Client: My target is a bacterial holo-[acyl-carrier-protein] synthase, and my binder is a nanobody. Where do they meet?

Target sequence: MSLHGIGVDIVDIARIQRLLDRHGERFLARCFRPGELGSAADGRDRFGLAARVAGRWAVKEACLKAMGGDLRGIPYADIEVSREQGAGPSVTLHGRAAAAHADRGGGRILASLSHERRAAVGMVVIEG

Starting nanobody: EVQLVESGGGLVQAGGSLRLSCVASGIDLRNQLNAWYRQPPGNERDWVATIFNKIKMYADSVKGRFTVSRDNAKNTLYLQMNSLEPEDTATYYCWDDKYQIWGQGTLVTVSS

The predicted pose of the binder on its target:
């Protein structure tokens, strides 16, 4: 068993809130798949949305770092982050991200995230 | 001490190109949310483009003609403006979200 990669990223939740306030639909459409953020994505729980976005964003960035960092042309939506109630996040790769992962040898992708009032942290490990 | 300084504005004929620069000092632009805005004469400041990590977003009026980019080594934000139109005449400002600051602006005049 070996590790093929590791990545970590820290995201300021207030910055995500300002990004959502100014560019909401544009930002979300560029970065997330339909349904990826769950039913509350349309703003009914706006405070909680920024934290959810920040957490998933941190995992997407961590995943790109774990895969080698310079993966031009890979849309963030190709790195789908899901989190079921009571479970940690999981990563599903699509399109170019999936192809790049396979080309680098594949392997299981493990993810974790956490947040507090001001920041979210995402971490990704890729097993060999 | 913390400041953004735009440059590269000037007079250009319609159809021409200009590249604006915004040099940051006292702050690090790496992985920050930065933007370009413009203020046409006698009007409000309008959003033009935003860069955040690898994400670039553009106002509909400039999409396909303008490109925002950042050089982290030079701590500089850029706006490449192609196929300029008289309606692009404005003072262009750069913006840093972390410190909530504007540059002083650079004037772009597009003549027909």
């Amino acid at each position: 068993m070996s590790l093929h990669g590791i990545g970590v990223d820290i995201v300021d939740i207030a910055r995500i809130q300002r990004l959502l306030d100014r560019h909401g639909e544009r930002f979300l459409a560029r970065c997330f798949r339909p349904g990826e953020l769950g039913s509350a994505a349309d703003g009914r729980d706006r405070f909680g949305l920024a934290a959810r976005v920040a957490g998933r964003w941190a995992v997407k960035e961590a995943c790109l770092k774990a895969m080698g960092g310079d993966l031009r042309g890979i849309p963030y939506a190709d790195i789908e982050v899901s989190r079921e109630q009571g479970a940690g996040p999981s990563v599903t790769l699509h399109g170019r991200a999936a192809a790049a992962h396979a080309d680098r040898g594949g392997g299981r992708i493990l993810a974790s995230l956490s947040h507090e009032r001001r920041a979210a942290v995402g971490m990704v490990v890729i097993e060999g | 001490e913390v400041q953004l300084v735009e440059s590269g504005g000037g007079l250009v004929q319609a159809g021409g190109s200009l590249r604006l620069s915004c040099v940051a000092s006292g702050i690090d632009l790496r992985n920050q949310l930065n933007a370009w805005y413009r203020q046409p004469p006698g009007n409000e400041r309008d959003w033009v483009a935003t860069i955040f990590n690898k994400i670039k977003m553009y106002a509909d009026s400039v999409k396909g003609r303008f490109t925002v980019s950042r050089d982290n080594a030079k701590n500089t934000l850029y706006l490449q403006m192609n196929s300029l139109e008289p309606e692009d005449t404005a003072t262009y400002y750069c913006w840093d979200d972390k410190y909530q600051i504007w540059g002083q602006g650079t004037l772009v005049t597009v003549s027909s």

Consultant: The site is helical, taking in the target's Arg15 to Cys31 stretch along with Trp57, Glu61, Leu64 and Tyr76. Numbering is sequential along each chain, with no antibody scheme. The structures and binding effects may be plausible, but all are computed and none measured. Each candidate mutates the nanobody and is compared with the incumbent, the best design so far.

Client: What does p.Ile55Leu do? In CDR2, Ile55 packs against the target's Phe27, Cys31, Trp57 and Tyr76.

Consultant: Predicted affinity increases greatly, making this the incumbent. Leu55 trades Tyr76 for Arg30, and hydrogen bonds appear from the binder's Gln32 to Arg15 and its Tyr58 backbone to Arg26. Branching farther from the backbone may suit this largely hydrophobic pocket.

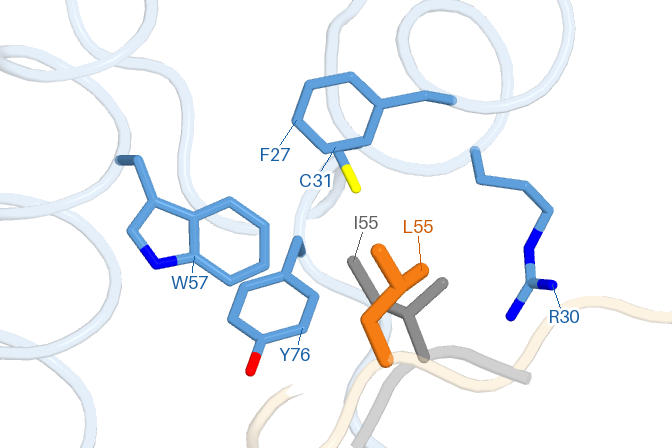
p.Ile55Leu among the target's Phe27, Arg30, Cys31, Trp57 and Tyr76, with the old side chain gray, the new one orange and target residues blue. Here and below, any dashes link polar atoms that lie close in one sampled model; the text counts only contacts that most of the models share.

Client: And p.Leu55Asp, replacing the leucine that touches Phe27, Arg30, Cys31 and Trp57?

Consultant: It ranks far worse, with no reliable binding pose. Burying a charge among aromatic rings is probably too costly.

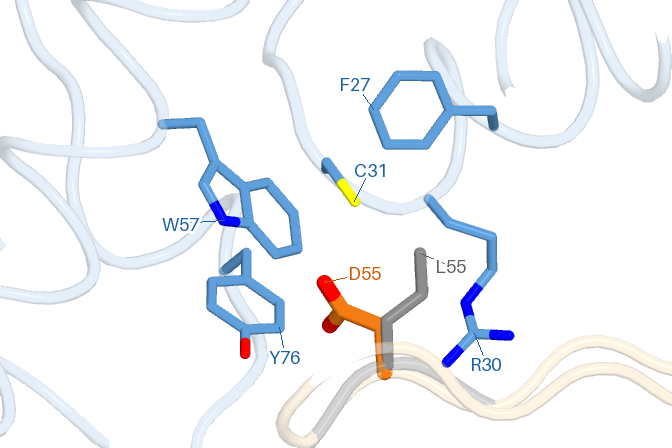
p.Leu55Asp laid onto the earlier pose, with the target's Phe27, Cys31 and Trp57.

Client: Take p.Leu33Tyr with p.Phe52Leu. Leu33 in CDR1 and Phe52 in CDR2 both contact the target's Arg15 and Leu19, and Phe52 also reaches Trp57.

Consultant: Predicted affinity is about the same, so the incumbent stays. Tyr33 keeps those contacts and hydrogen-bonds to His23, while Leu52 retains only Trp57 and the binder's Gln32 loses its bond to Arg15. Gains and losses may cancel.

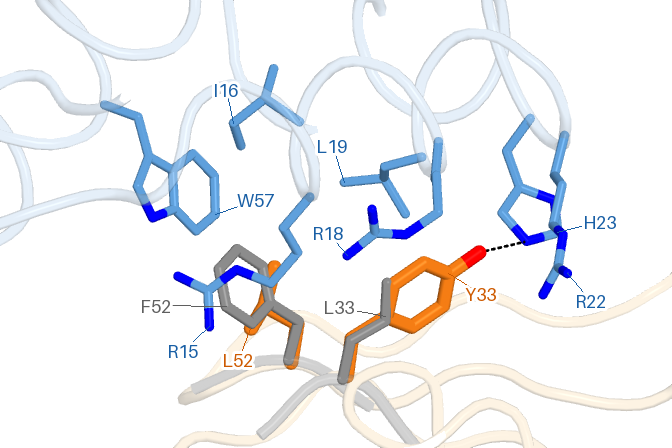
p.Leu33Tyr and p.Phe52Leu near the target's Arg15, Leu19, His23 and Trp57.

Client: In CDR3, Asp97 rests against the target's Arg18 and forms a salt bridge with it. What about p.Asp97Glu?

Consultant: The predicted effect is negative. Glu97 packs against and pairs with both Arg15 and Arg18, so the contacts do not explain the decline.

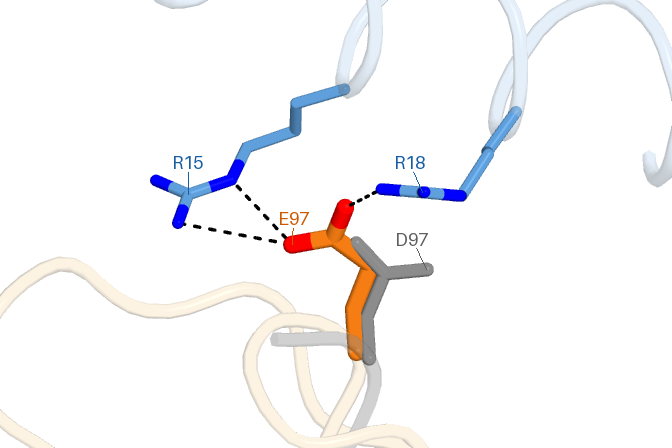
p.Asp97Glu beside the target's Arg15 and Arg18.

Client: How does p.Leu55Tyr fare, where leucine meets Phe27, Arg30, Cys31 and Trp57?

Consultant: It is predicted to destabilize the complex severely, and no convincing pose emerges. The ring may be too bulky for the pocket.

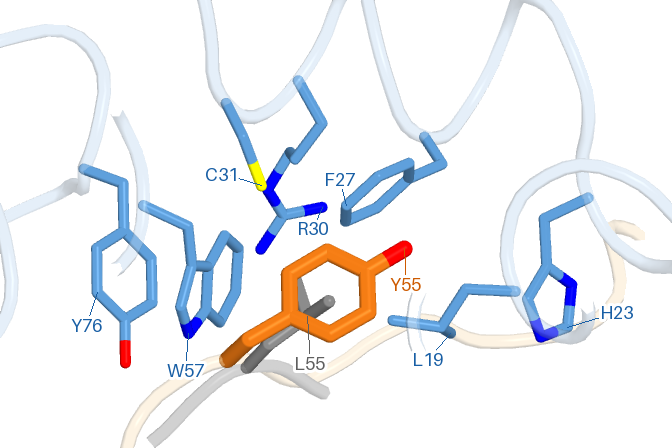
p.Leu55Tyr laid onto the earlier pose, with the target's Phe27, Arg30, Cys31 and Trp57.

Client: Lys54 in CDR2 lies against the target's Tyr76 and hydrogen-bonds to it through the backbone. What follows from p.Lys54Arg?

Consultant: This candidate ranks better and becomes the incumbent. Arg54 keeps those interactions, adds packing against Leu64 and hydrogen-bonds to the Leu71 backbone. Its larger, flat end probably covers more of this surface.

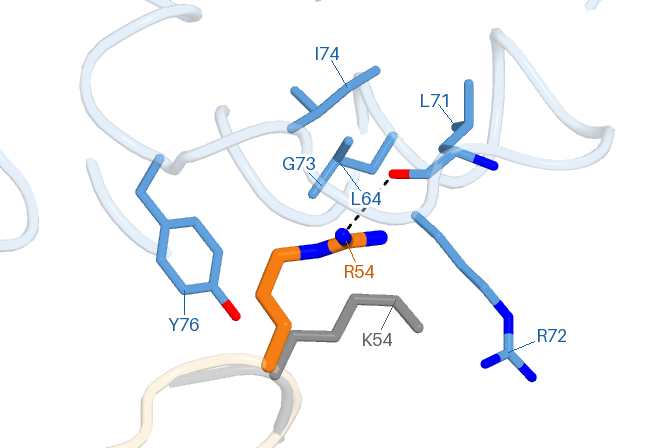
p.Lys54Arg with the target's Leu64, Leu71 and Tyr76.

Client: In this incumbent, Asp97 forms salt bridges with both Arg15 and Arg18. What does p.Asp97Ser do?

Consultant: Predicted affinity decreases sharply. Ser97 only grazes the arginines, and losing the charge pairing is the likely cause.

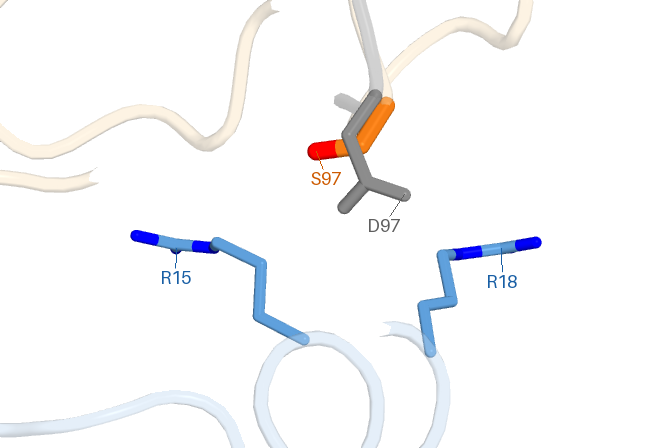
p.Asp97Ser facing the target's Arg15 and Arg18.

Client: And p.Leu55Val, with Leu55 now against Phe27, Cys31 and Trp57?

Consultant: It ranks worse. Val55 touches Cys31, Trp57 and Tyr76 but misses Phe27, and the binder's Arg54 loses its backbone bond to Tyr76. A shorter side chain, branched next to the backbone, seems to fit less well.

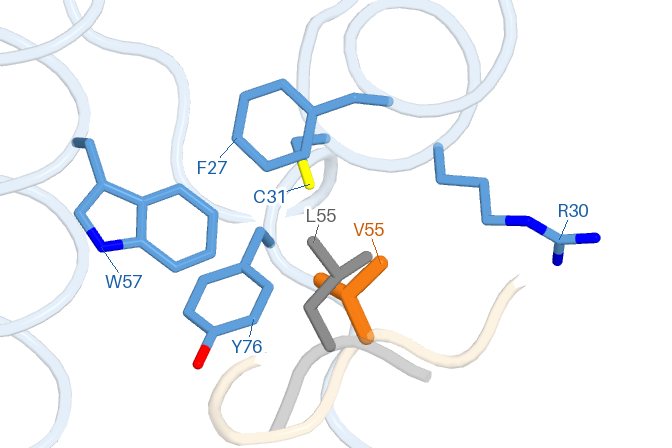
p.Leu55Val among the target's Phe27, Cys31, Trp57 and Tyr76.

Client: Consider p.Phe52Lys with p.Leu55Asn. Phe52 contacts Arg15, Leu19 and Trp57, while Leu55 contacts Phe27, Cys31 and Trp57.

Consultant: The predicted effect is strongly negative, leaving no trustworthy pose. Both put polar groups on a greasy surface, and lysine may repel Arg15, but their shares cannot be separated.

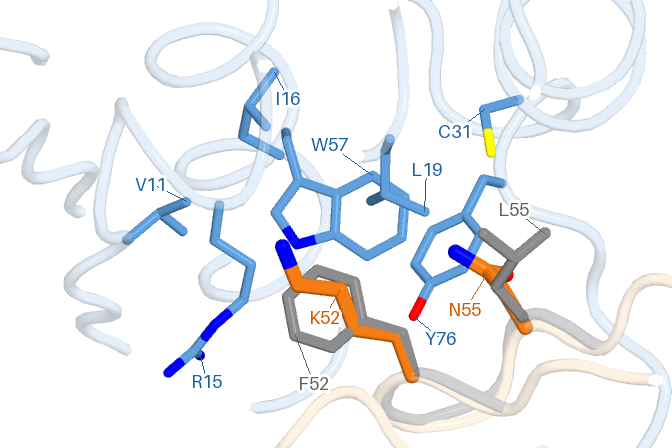
p.Phe52Lys and p.Leu55Asn laid onto the earlier pose, near the target's Arg15, Leu19, Cys31 and Trp57.

Client: What if those same residues flanking the target's Trp57 receive p.Phe52His and p.Leu55Gln?

Consultant: That pair is predicted to destabilize the complex greatly, again without a dependable pose. Even without a full charge, polar side chains together appear to be poor substitutes here.

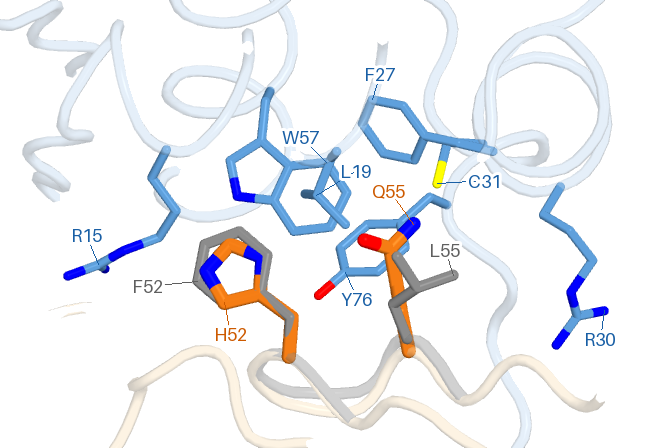
p.Phe52His and p.Leu55Gln laid onto the earlier pose, near the target's Leu19, Phe27, Cys31 and Trp57.

Client: How about p.Phe52Gly alone, removing the ring that meets Arg15, Leu19 and Trp57?

Consultant: Predicted affinity decreases steeply. Gly52 makes no lasting contact, and the binder's Gln32 and Asn53 lose their hydrogen bonds to Arg15 and Glu61 respectively. Glycine probably leaves a cavity and may loosen the loop.

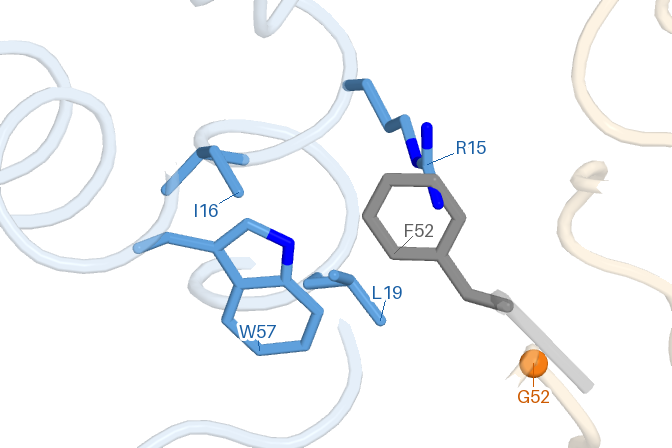
p.Phe52Gly with the target's Arg15, Leu19 and Trp57.

Client: What does p.Asp97Tyr do in place of the aspartate paired with Arg15 and Arg18?

Consultant: It ranks far worse. The pose shifts, Tyr97 finds no stable partner, and the binder's Leu33, Trp47 and Leu55 lose contact with Arg15, Arg26 and Cys31 respectively. Together with serine, this suggests the acid helps anchor the nanobody.

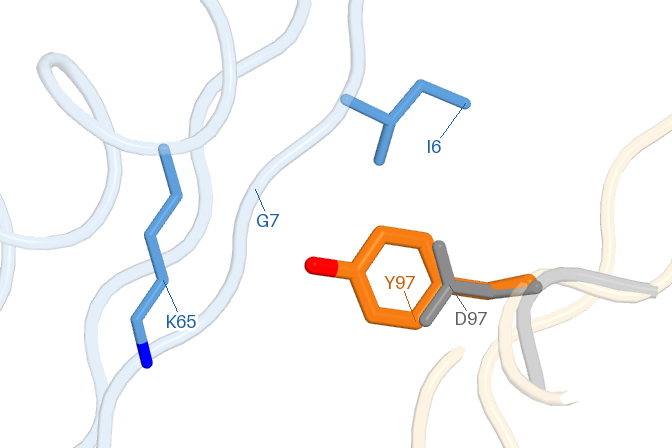
p.Asp97Tyr with the old binder laid onto the new pose, showing the target's Ile6, Gly7 and Lys65.

Client: And p.Phe52Val, where phenylalanine lies against Arg15, Leu19 and Trp57?

Consultant: The predicted effect is roughly neutral, and Phe52 stays. Val52 loses Arg15 but holds Leu19 and Trp57, so modest hydrophobic bulk apparently suffices. The binder's Arg54 also gives up its bond to Leu71 without evident cost.

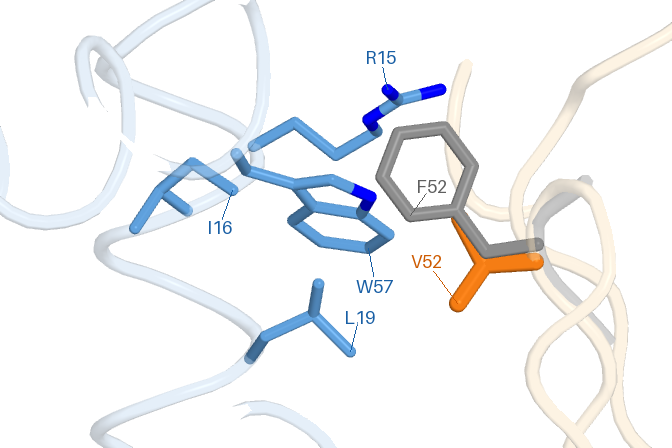
p.Phe52Val near the target's Arg15, Leu19 and Trp57.

Client: What about the reversal p.Leu55Ile, with leucine contacting Phe27, Cys31 and Trp57?

Consultant: Predicted affinity decreases. Ile55 keeps those partners and adds Arg30 and Tyr76, yet the binder's Asn53 loses packing against Glu61 and Arg54 loses its backbone bond to Tyr76. Valine causes these losses too, suggesting that branching beside the backbone disturbs the loop.

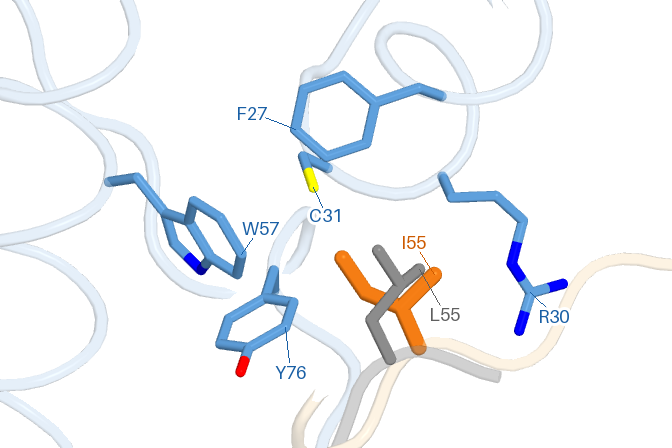
p.Leu55Ile among the target's Phe27, Arg30, Cys31, Trp57 and Tyr76.

Client: Arg54 lies against Leu64 and Tyr76, hydrogen-bonds to the Leu71 backbone, and has a backbone bond to Tyr76. What does p.Arg54Tyr do?

Consultant: It ranks about level, so Arg54 remains. Tyr54 keeps the Leu64 and Tyr76 interactions and touches the target's Arg72, but lacks the Leu71 bond. Reaching Leu64 may matter more than positive charge.

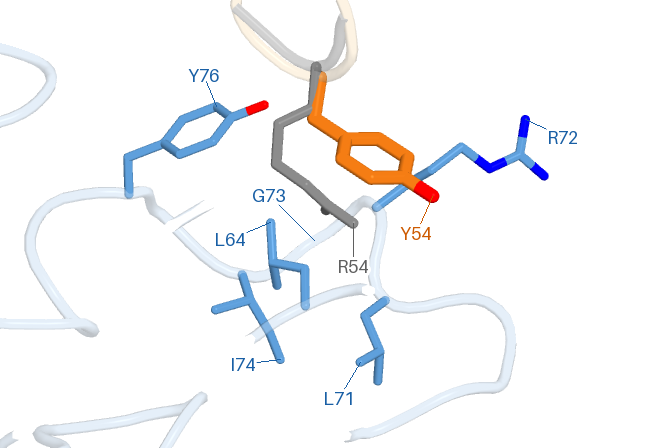
p.Arg54Tyr with the target's Leu64, Leu71, Arg72 and Tyr76.

Client: Take p.Leu33Val with p.Asn53Ser. Leu33 touches Arg15 and Leu19, while Asn53 in CDR2 packs against and hydrogen-bonds to Glu61.

Consultant: The pair is predicted to stabilize the complex and becomes the incumbent. Val33 keeps the same partners, and Ser53 hydrogen-bonds to both Glu61 and Tyr76. The binder's Trp95 now meets Arg22, though Asp97 loses its salt bridge to Arg15. The added hydrogen bond may help, but neither mutation is assessed alone.

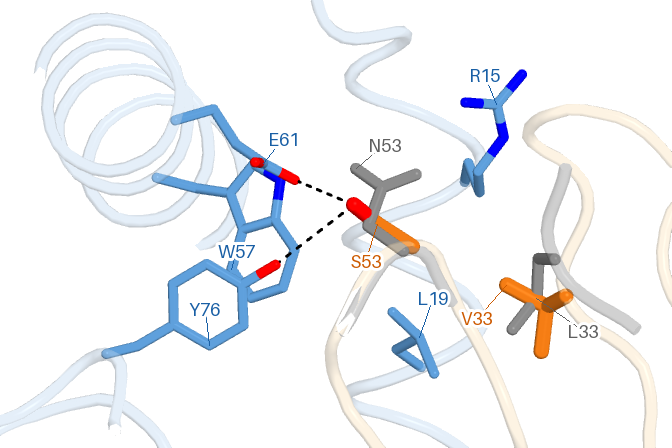
p.Leu33Val and p.Asn53Ser near the target's Arg15, Leu19, Glu61 and Tyr76.

Client: And p.Val33Ile, where valine sits against Arg15 and Leu19?

Consultant: Predicted affinity is essentially unchanged, so Val33 stays. Ile33 touches the same residues, and its extra carbon seems to add little.

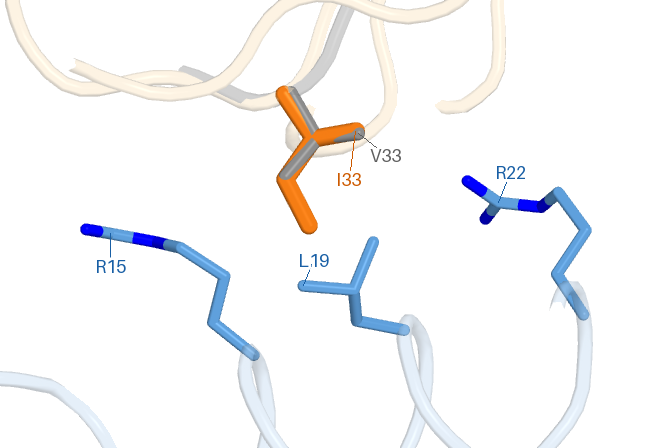
p.Val33Ile beside the target's Arg15 and Leu19.

Client: Which design is best overall?

Consultant: The one carrying p.Leu33Val, p.Asn53Ser, p.Lys54Arg and p.Ile55Leu. It ranks far better than the start, and its interface is predicted with confidence.

Final nanobody: EVQLVESGGGLVQAGGSLRLSCVASGIDLRNQVNAWYRQPPGNERDWVATIFSRLKMYADSVKGRFTVSRDNAKNTLYLQMNSLEPEDTATYYCWDDKYQIWGQGTLVTVSS

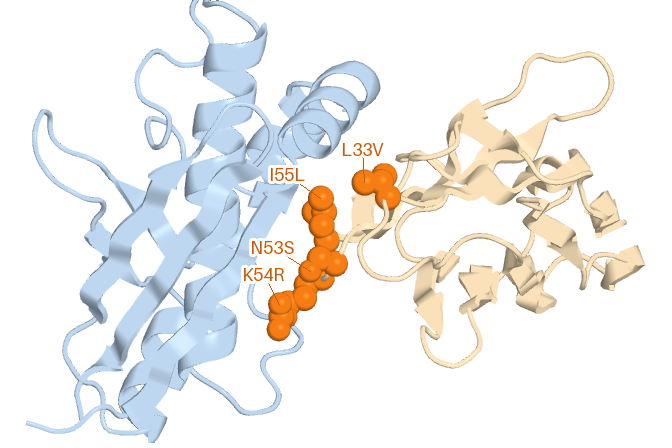
The whole final complex, with the target pale blue, the binder pale orange and side chains that differ from the start as orange spheres.

Client: So what does this target want from a binder?

Consultant: The predictions favor a hydrophobic CDR2 core: leucine at 55 against the target's Phe27, Cys31 and Trp57, and a nonpolar residue such as phenylalanine or valine at 52 against Leu19 and Trp57. They also favor aspartate at 97, facing Arg18, and arginine or tyrosine at 54, reaching Leu64 and Tyr76. Serine at 53, bonded to Glu61 and Tyr76, does well alongside valine or isoleucine at 33. The binder's Tyr37, Trp47, Met57 and Asp60 also engage the target's Arg22 to Arg30 stretch, but are never varied.

The predictions argue most strongly against aspartate or tyrosine at 55, polar residues at 52 and 55 together, glycine at 52, and losing the acid at 97. Isoleucine or valine at 55 and glutamate at 97 carry smaller predicted penalties, even where they touch more of the target.